A methionine on a loop of cytidine deaminase from Actinomycetota lay at the heart of the site, with several side chains of a 70-residue helical minibinder gathered around it. The enzyme converts cytidine to uridine.

Target sequence: MNEIDWNALRDNAHGAMRHAYAPYSNFPVGAAALVDDNRIVTGCNVENVSYGLGLCAECGLVSNLHSTGGGRLVAFSCCDSRREILMPCGRCRQLLYEFGGADLLVDTATGPRRLAELLPDAFGPDNLDEGRVNNHA

Starting binder sequence: SEKEERLALYRMMLEADFRELYELSAILEAMIKEHGENSVEAAAMRAVIAEIEADVRRTERLIEAERRRQ

Computed backbone of the complex, before any changes:
């Protein structure tokens, strides 16, 4: 489990993207993640014009994780139709934290990053070590 | 450097939020056409968009604060 096959994750993310349902935005997205038991789980975005019930690729991915046996996410990659590596949005970074924790490796354009680095500590007056980025400058 | 890496990270986070805003705005337009501008669907989507816009402003403040650091 110490070596991550990022190319396999990126290929699986792109494969999932081709099944996306994005007729309103025309922005299909696919995601893939490595599970701690060596499974690869995938998801794609599914838009919905009614009730605001659209699903991001990450939502589909975590549903796939549990429907195929559960476990914890170790590595994650997400892409668009041009195979550009996409940063998960803030809500999806929080979603992924529940299933992979602080050490989940997230694929980015500048290399893999721990999910903890992508959850900025700007929620309030908490004095955690990383919370000083936003002092009263 | 660490400063440049942190700024690049914040910019990627900002780009993710702008991408989501673009996607949700297109969906909102479809919701308005289908259900009306004053529909429950449109109102719920506007609330989601507003939350992401707040995250954009927070990320912009992180970038500005990082630029001022020595």
């Amino acid at each position: 489990m110490n070596e991550i096959d990022w190319n396999a994750l990126r290929d699986n993310a792109h494969g999932a993207m081709r099944h996306a349902y994005a007729p309103y935005s025309n922005f299909p997205v696919g995601a893939a993640a490595l599970v701690d038991d060596n499974r690869i789980v995938t998801g794609c975005n599914v838009e919905n014009v009614s009730y605001g019930l659209g699903l991001c690729a990450e939502c589909g991915l975590v549903s796939n994780l549990h429907s195929t046996g559960g476990g914890r996410l170790v590595a994650f990659s997400c892409c668009d139709s041009r195979r550009e590596i996409l940063m998960p949005c803030g809500r999806c970074r929080q979603l992924l934290y529940e299933f992979g924790g602080a050490d989940l490796l997230v694929d980015t354009a500048t290399g893999p990053r721990r999910l903890a680095e992508l959850l900025p500590d700007a929620f309030g007056p908490d004095n955690l070590d990383e919370g000083r980025v936003n002092n009263h400058a | 450097s660490e400063k440049e890496e942190r700024l690049a990270l914040y910019r990627m986070m900002l780009e993710a939020d702008f991408r989501e805003l673009y996607e949700l705005s297109a969906i909102l337009e479809a919701m308005i056409k289908e259900h009306g501008e004053n529909s429950v669907e449109a109102a719920a989507m506007r609330a989601v968009i507003a939350e992401i816009e707040a995250d954009v402003r927070r990320t912009e403040r992180l970038i500005e604060a990082e630029r001022r650091r020595q």

Nothing was measured: the structures were computed, and each mutation was judged by how a model rated the predicted interface.

In the starting design, the binder's first helix surrounded that methionine, Met87, with Met12, Met13, Ala16 and Arg19, then ran past the target's Phe27, Ser25, Glu47 and Val49. The second helix reached the target's Tyr51 near one end and Pro120 near the other. Each mutant was made from the best design so far, the parent, and compared with it.

Glu41→Ser was predicted to improve binding. The glutamate, on the binder's second helix, had rested against the target's Ser50 and Tyr51. Serine kept that packing and added a hydrogen bond to the Tyr51 backbone, while the binder's Ala44 also came to lie on Tyr51. A short polar side chain probably let the helix sit closer to this loop. The mutant became the parent.

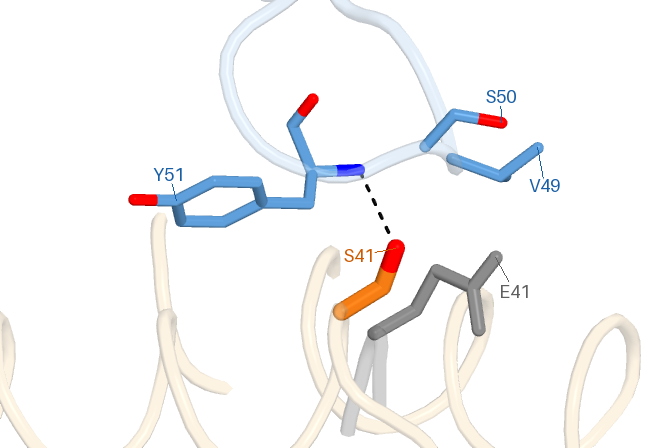
Glu41→Ser beside the target's Val49, Ser50 and Tyr51, with the old side chain gray, the new one orange and target residues blue. Only one of the repeated predictions is pictured each time, with dashes for its possible hydrogen bonds; only those that persist from model to model count as bonds in the text.

Leu9→Lys + Met12→Val made the binder far less likely to bind, by the model. In the parent's first helix, Leu9 had lain against the target's Glu117 and Leu118, and Met12 against Met87, Thr108 and Thr110. The mutant could not be placed reliably. Charging a packed leucine or shortening the methionine could each have been costly, and the pair did not reveal which.

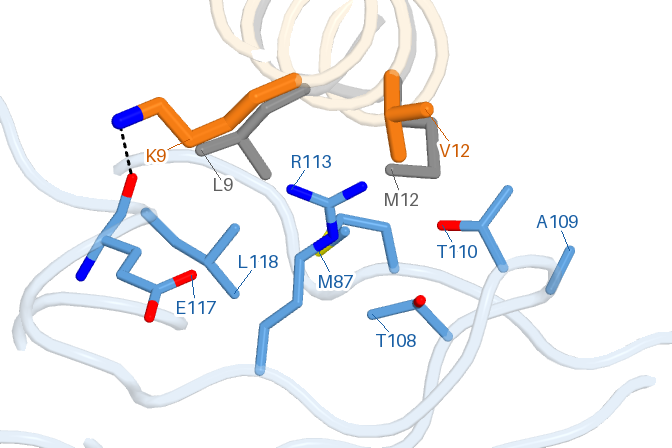
Leu9→Lys + Met12→Val, with the target's Met87, Thr108, Thr110, Glu117 and Leu118.

With Arg58→Lys, predicted binding was essentially unchanged. This second-helix arginine had only grazed the target's Pro120, and lysine found no lasting partner. Elsewhere, the binder's Met31 gained packing on the target's Ser50 and Tyr51, as did its Val48 on Tyr51, without evident benefit. The parent was retained.

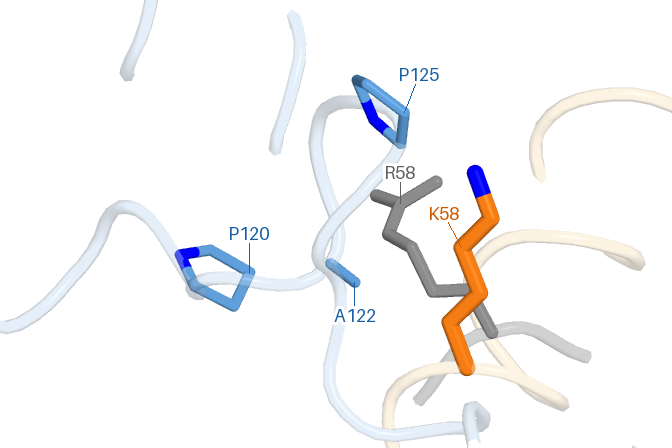
Arg58→Lys near the target's Pro120, Ala122 and Pro125.

Asp17→Gln + Ile27→Lys was strongly disfavored by the calculation. Both positions lay on the first helix, where Asp17 had brushed the target's Cys89 and Gly90, and Ile27 had packed against its Glu47. Lysine might seem a natural partner for a glutamate, but the model found no convincing arrangement for this complex, and the loss could not be assigned to either mutation.

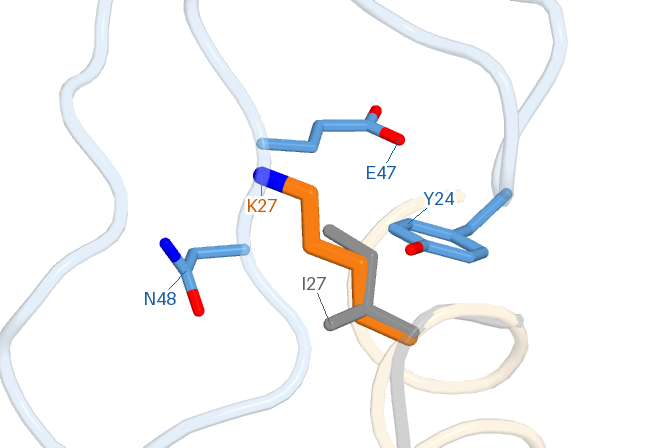
Ile27→Lys near the target's Tyr24, Glu47 and Asn48, with the mutant laid onto the parent's pose.

Glu23→Ile + Arg58→His was predicted to be advantageous. In the parent, Glu23 on the first helix had packed only on the target's Ser25, whereas isoleucine also reached Phe27, offering a nonpolar surface to the aromatic ring. His58 replaced a glancing contact with a hydrogen bond to the target's Asp121. The binder's Glu51 also formed a salt bridge with the target's Arg91, and its Ile52 packed against the same arginine. Either mutation could have contributed, and both were carried forward.

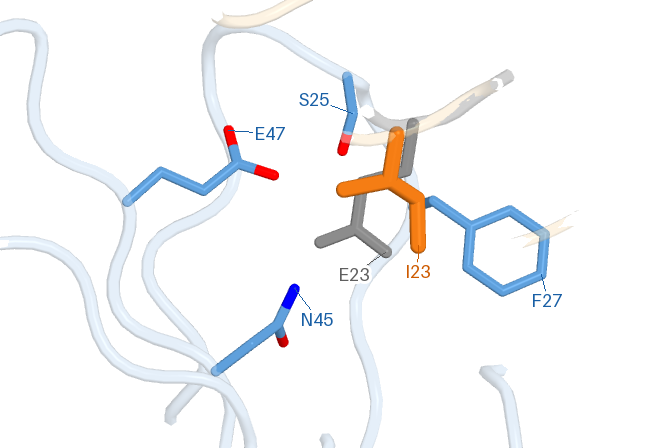
Glu23→Ile among the target's Ser25, Phe27, Asn45 and Glu47.

Met12→Glu was predicted to be tolerated, with no real gain. Methionine had touched the target's Met87 and Thr108. Glutamate still lay on Met87, and both packed against Ala109 and hydrogen-bonded to its backbone, while the binder's Glu51 lost its packing on the target's Arg91. An unbranched side chain could apparently cover Met87 here even with a charged tip. The parent kept methionine.

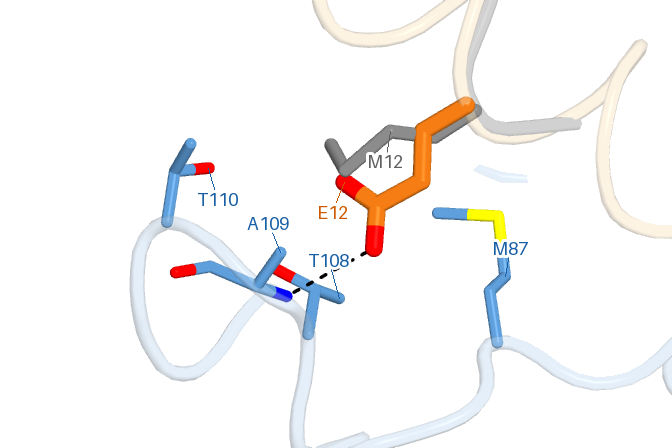
Met12→Glu beside the target's Met87, Thr108, Ala109 and Thr110.

The calculation was indifferent to Glu66→Thr. Neither side chain, near the end of the binder's second helix, made a persistent contact with the target, and the mutation was not adopted.

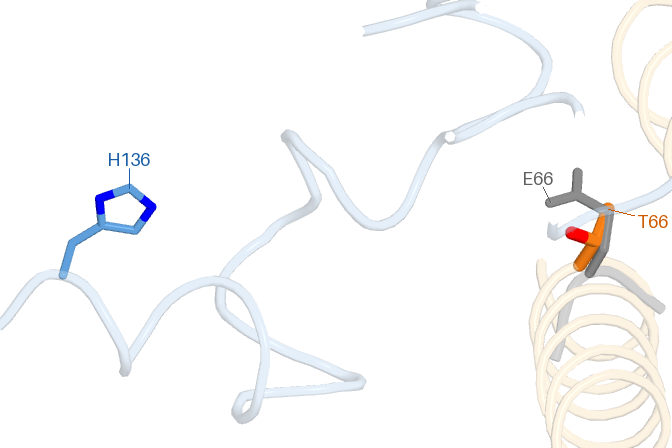
Glu66→Thr, with the target's His136.

For Ala16→Phe + Ile27→Val, predicted binding was sharply reduced. The binder's Ala16 had sat against the target's Met87, and its Ile27 against Glu47, but the mutant had no dependable bound structure. A phenyl ring may have been too large for the space an alanine had filled, although the simultaneous trimming of Ile27 left that uncertain.

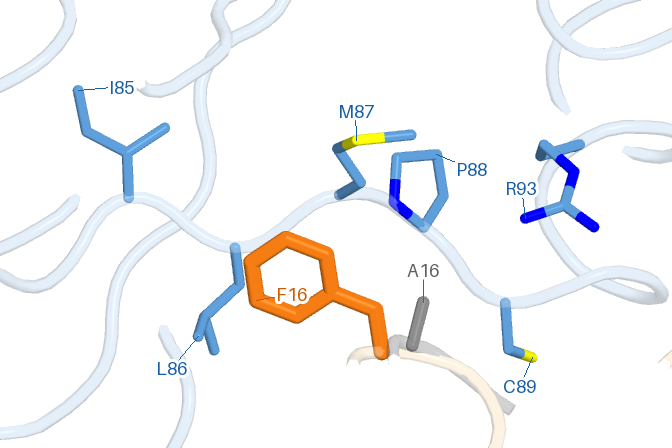
Ala16→Phe beside the target's Leu86, Met87, Pro88, Cys89 and Arg93.

Ala16→Gly made the binder more likely to bind, by the model. Where alanine had packed on the target's Met87, glycine only skimmed Met87, Pro88 and Cys89, so added packing at this position did not explain the gain. Glycine usually destabilizes a helix, but removing the methyl group may have let this one settle nearer the target loop. That reading also fitted the poor result of the phenylalanine-containing mutant. Gly16 passed into the parent.

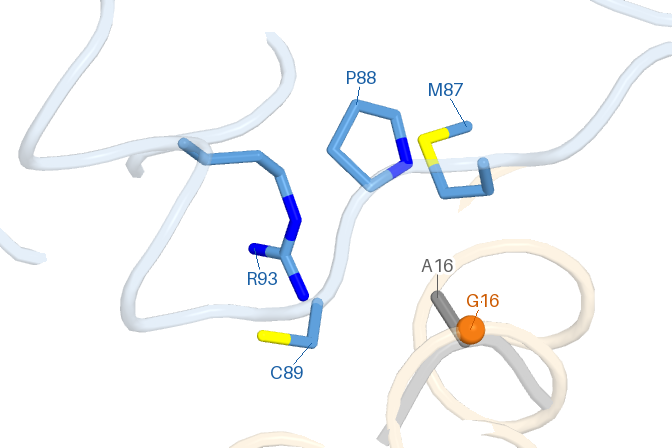
Ala16→Gly beside the target's Met87, Pro88, Cys89 and Arg93.

Met12→Ile + Ile23→Val was predicted to impair binding. Ile12 held on to the target's Met87 but no longer reached Thr108. Val23 still met the target's Ser25 and Phe27, yet the neighboring binder residue, Tyr22, lost its packing on Phe27. Shorter reach at either position could have loosened the fit, and both mutations were dropped.

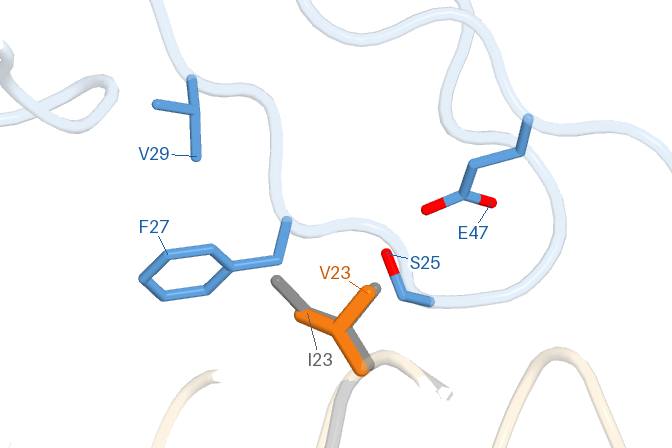
Ile23→Val among the target's Ser25, Phe27, Val29 and Glu47.

The calculation disfavored Glu5→Thr + Glu51→Gln. At the start of the binder's first helix, glutamate and threonine alike made only marginal contact with the target's Arg113. On the second helix, Glu51 had packed on the target's Arg91 and formed a salt bridge with it, whereas neutral glutamine hardly reached it. The lost charge pair was the likelier cause, though it was not tested alone.

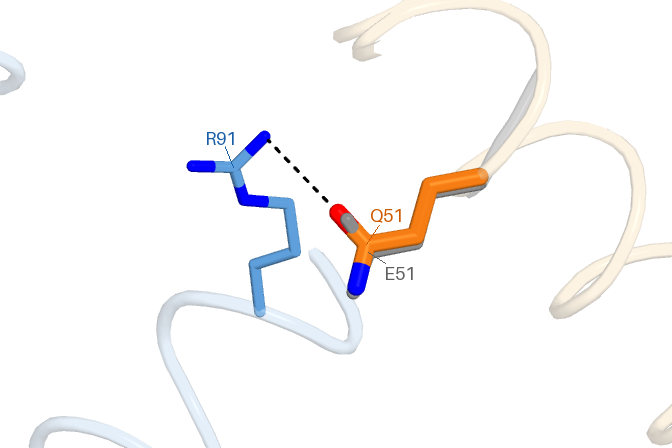
Glu51→Gln beside the target's Arg91.

Asn38→Gly left predicted binding about where it was. The position lay in the loop between the binder's helices and had no stable contact with the target before or after. The parent stayed the same.

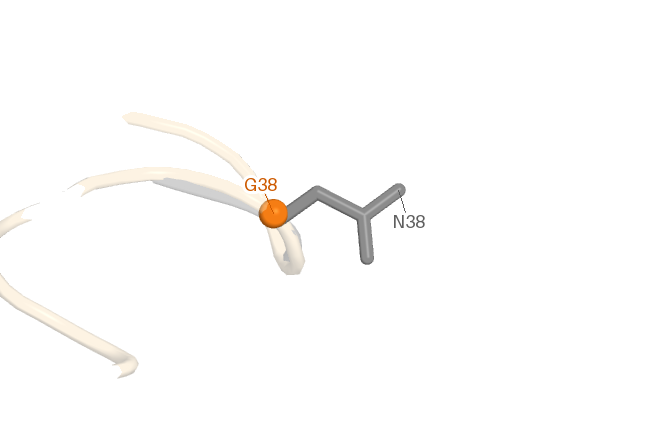
Asn38→Gly, with no target residue close enough to be drawn.

Ile23→Phe was predicted to be severely damaging. Phenylalanine touched the same target residues as isoleucine, Ser25 and Phe27, but the binder's Tyr22 came away from Phe27, as it had in the valine-containing mutant. The contacts alone did not account for so large a drop. The position seemed to need a particular size and shape as well as nonpolar character, and isoleucine remained.

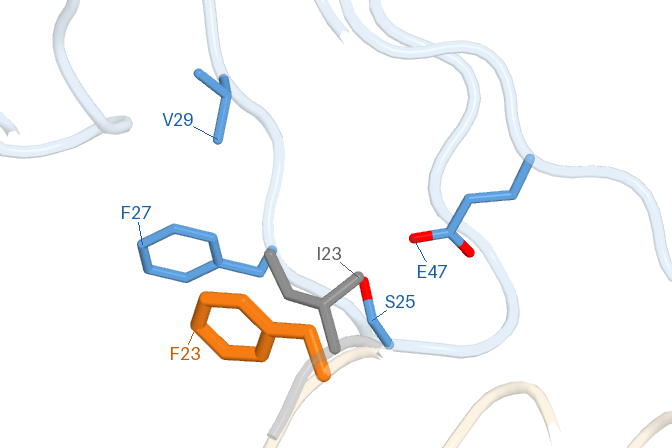
Ile23→Phe among the target's Ser25, Phe27, Val29 and Glu47.

Ile27→Arg lowered the modelled likelihood of binding. Arginine packed on the target's Glu47 as isoleucine had, but formed no salt bridge. Farther along, the binder's His35 lost its hydrogen bond to the backbone of the target's Val49, and its Ser41 stopped packing on Tyr51. The long side chain may have disturbed the seating of this end of the binder. Together with the lysine- and valine-containing mutants, this suggested that isoleucine's compact bulk suited the spot, and it was kept.

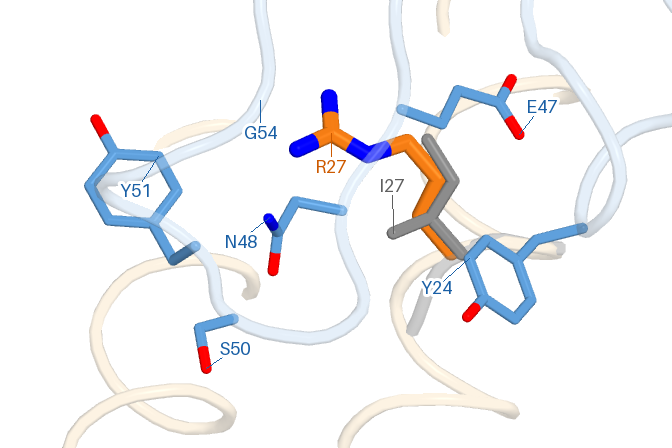
Ile27→Arg near the target's Tyr24, Glu47, Asn48, Ser50 and Tyr51.

Glu37→Pro was neutral in the calculation. Neither residue, in the binder's connecting loop, engaged the target consistently. The distant packing of the binder's Met12 on the target's Met87 disappeared without a clear penalty, and the mutation was not taken up.

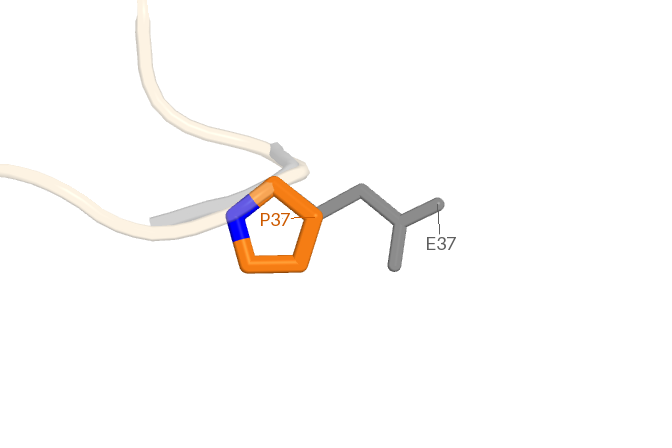
Glu37→Pro, with no target residue near enough to be shown.

After Tyr10→Phe, predicted binding was much the same. This first-helix position had no regular target partner with or without the hydroxyl group. The binder's Ser41 picked up packing on the target's Ser50, to no apparent advantage, and tyrosine stayed.

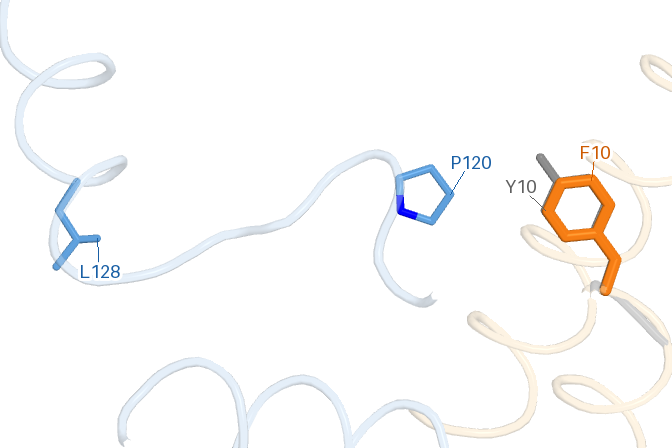
Tyr10→Phe, with the target's Pro120 and Leu128.

Asp17→Ser + Ile23→Val was predicted to impair binding greatly. In this parent, the binder's Asp17 had hydrogen-bonded to the backbone of the target's Gly90 and formed a salt bridge with Arg93, and serine did neither. Val23 retained the target's Ser25 and Phe27, but the binder's Tyr22 again left Phe27, and its Met13 lost Met87 and Arg93. New packing of the binder's Leu62 on the target's Phe123 did not compensate. The drop exceeded that of the other Val23 mutant, which pointed to the missing aspartate without isolating it.

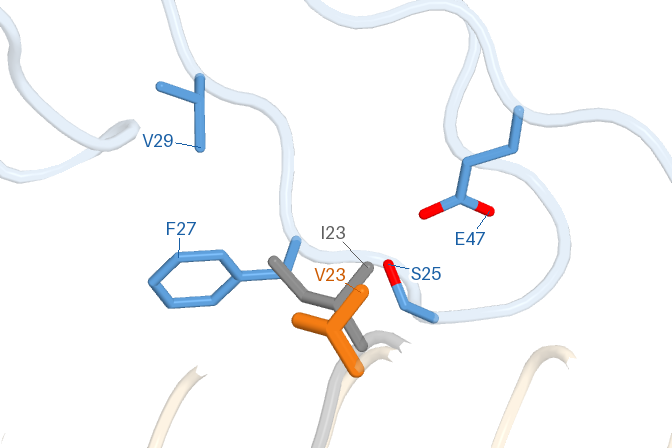
Ile23→Val, from the Asp17→Ser + Ile23→Val mutant, beside the target's Ser25, Phe27, Val29 and Glu47.

The best design overall carried Ala16→Gly + Glu23→Ile + Glu41→Ser + Arg58→His. The model placed it confidently and rated it far more likely to bind than the starting design.

Final binder sequence: SEKEERLALYRMMLEGDFRELYILSAILEAMIKEHGENSVSAAAMRAVIAEIEADVRHTERLIEAERRRQ

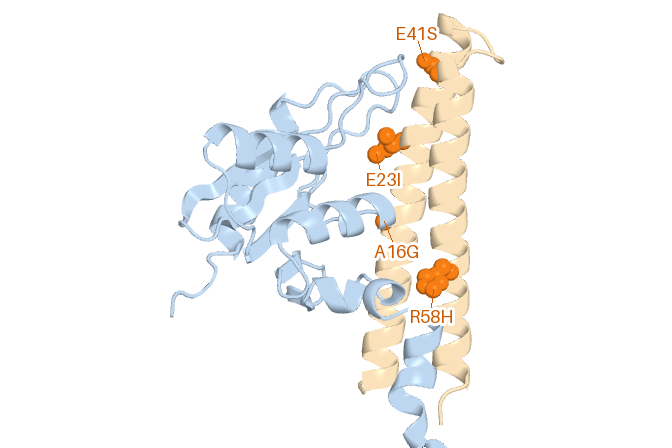
The final complex, with the target pale blue, the binder pale orange and the side chains that differ from the start as orange spheres.

The predictions favored a first helix fitted closely to the target's Met87 loop, with glycine at binder position 16. Around it, the binder's Met12, Met13 and Arg19 engaged Met87, and its Leu9 lay on the target's Arg113, Glu117 and Leu118. Position 12 accepted methionine or glutamate. Isoleucine was preferred at binder position 23, covering the target's Ser25 and Phe27 alongside the binder's Tyr22, and at position 27, against the target's Glu47.

Among polar contacts, the model favored a small hydrogen-bonding serine at binder position 41 for the target's Tyr51 backbone. The best design also set acids against the target's arginines, with Asp17 and Asp55 on Arg93 and Glu51 on Arg91, and used His58 to reach the target's Asp121. The support for keeping Asp17, Glu51, His58 and Leu9 came from paired mutations.

The clearest things to avoid, by the model, were an aromatic ring at binder position 23 and arginine at 27, despite the nearby acid. Paired mutants also cautioned against bulk at 16, charge at 9, β-branched residues at 12, valine at 23, lysine or valine at 27, and loss of the acids at 17 and 51. The mutations tried at binder positions 10, 37, 38 and 66 made little predicted difference.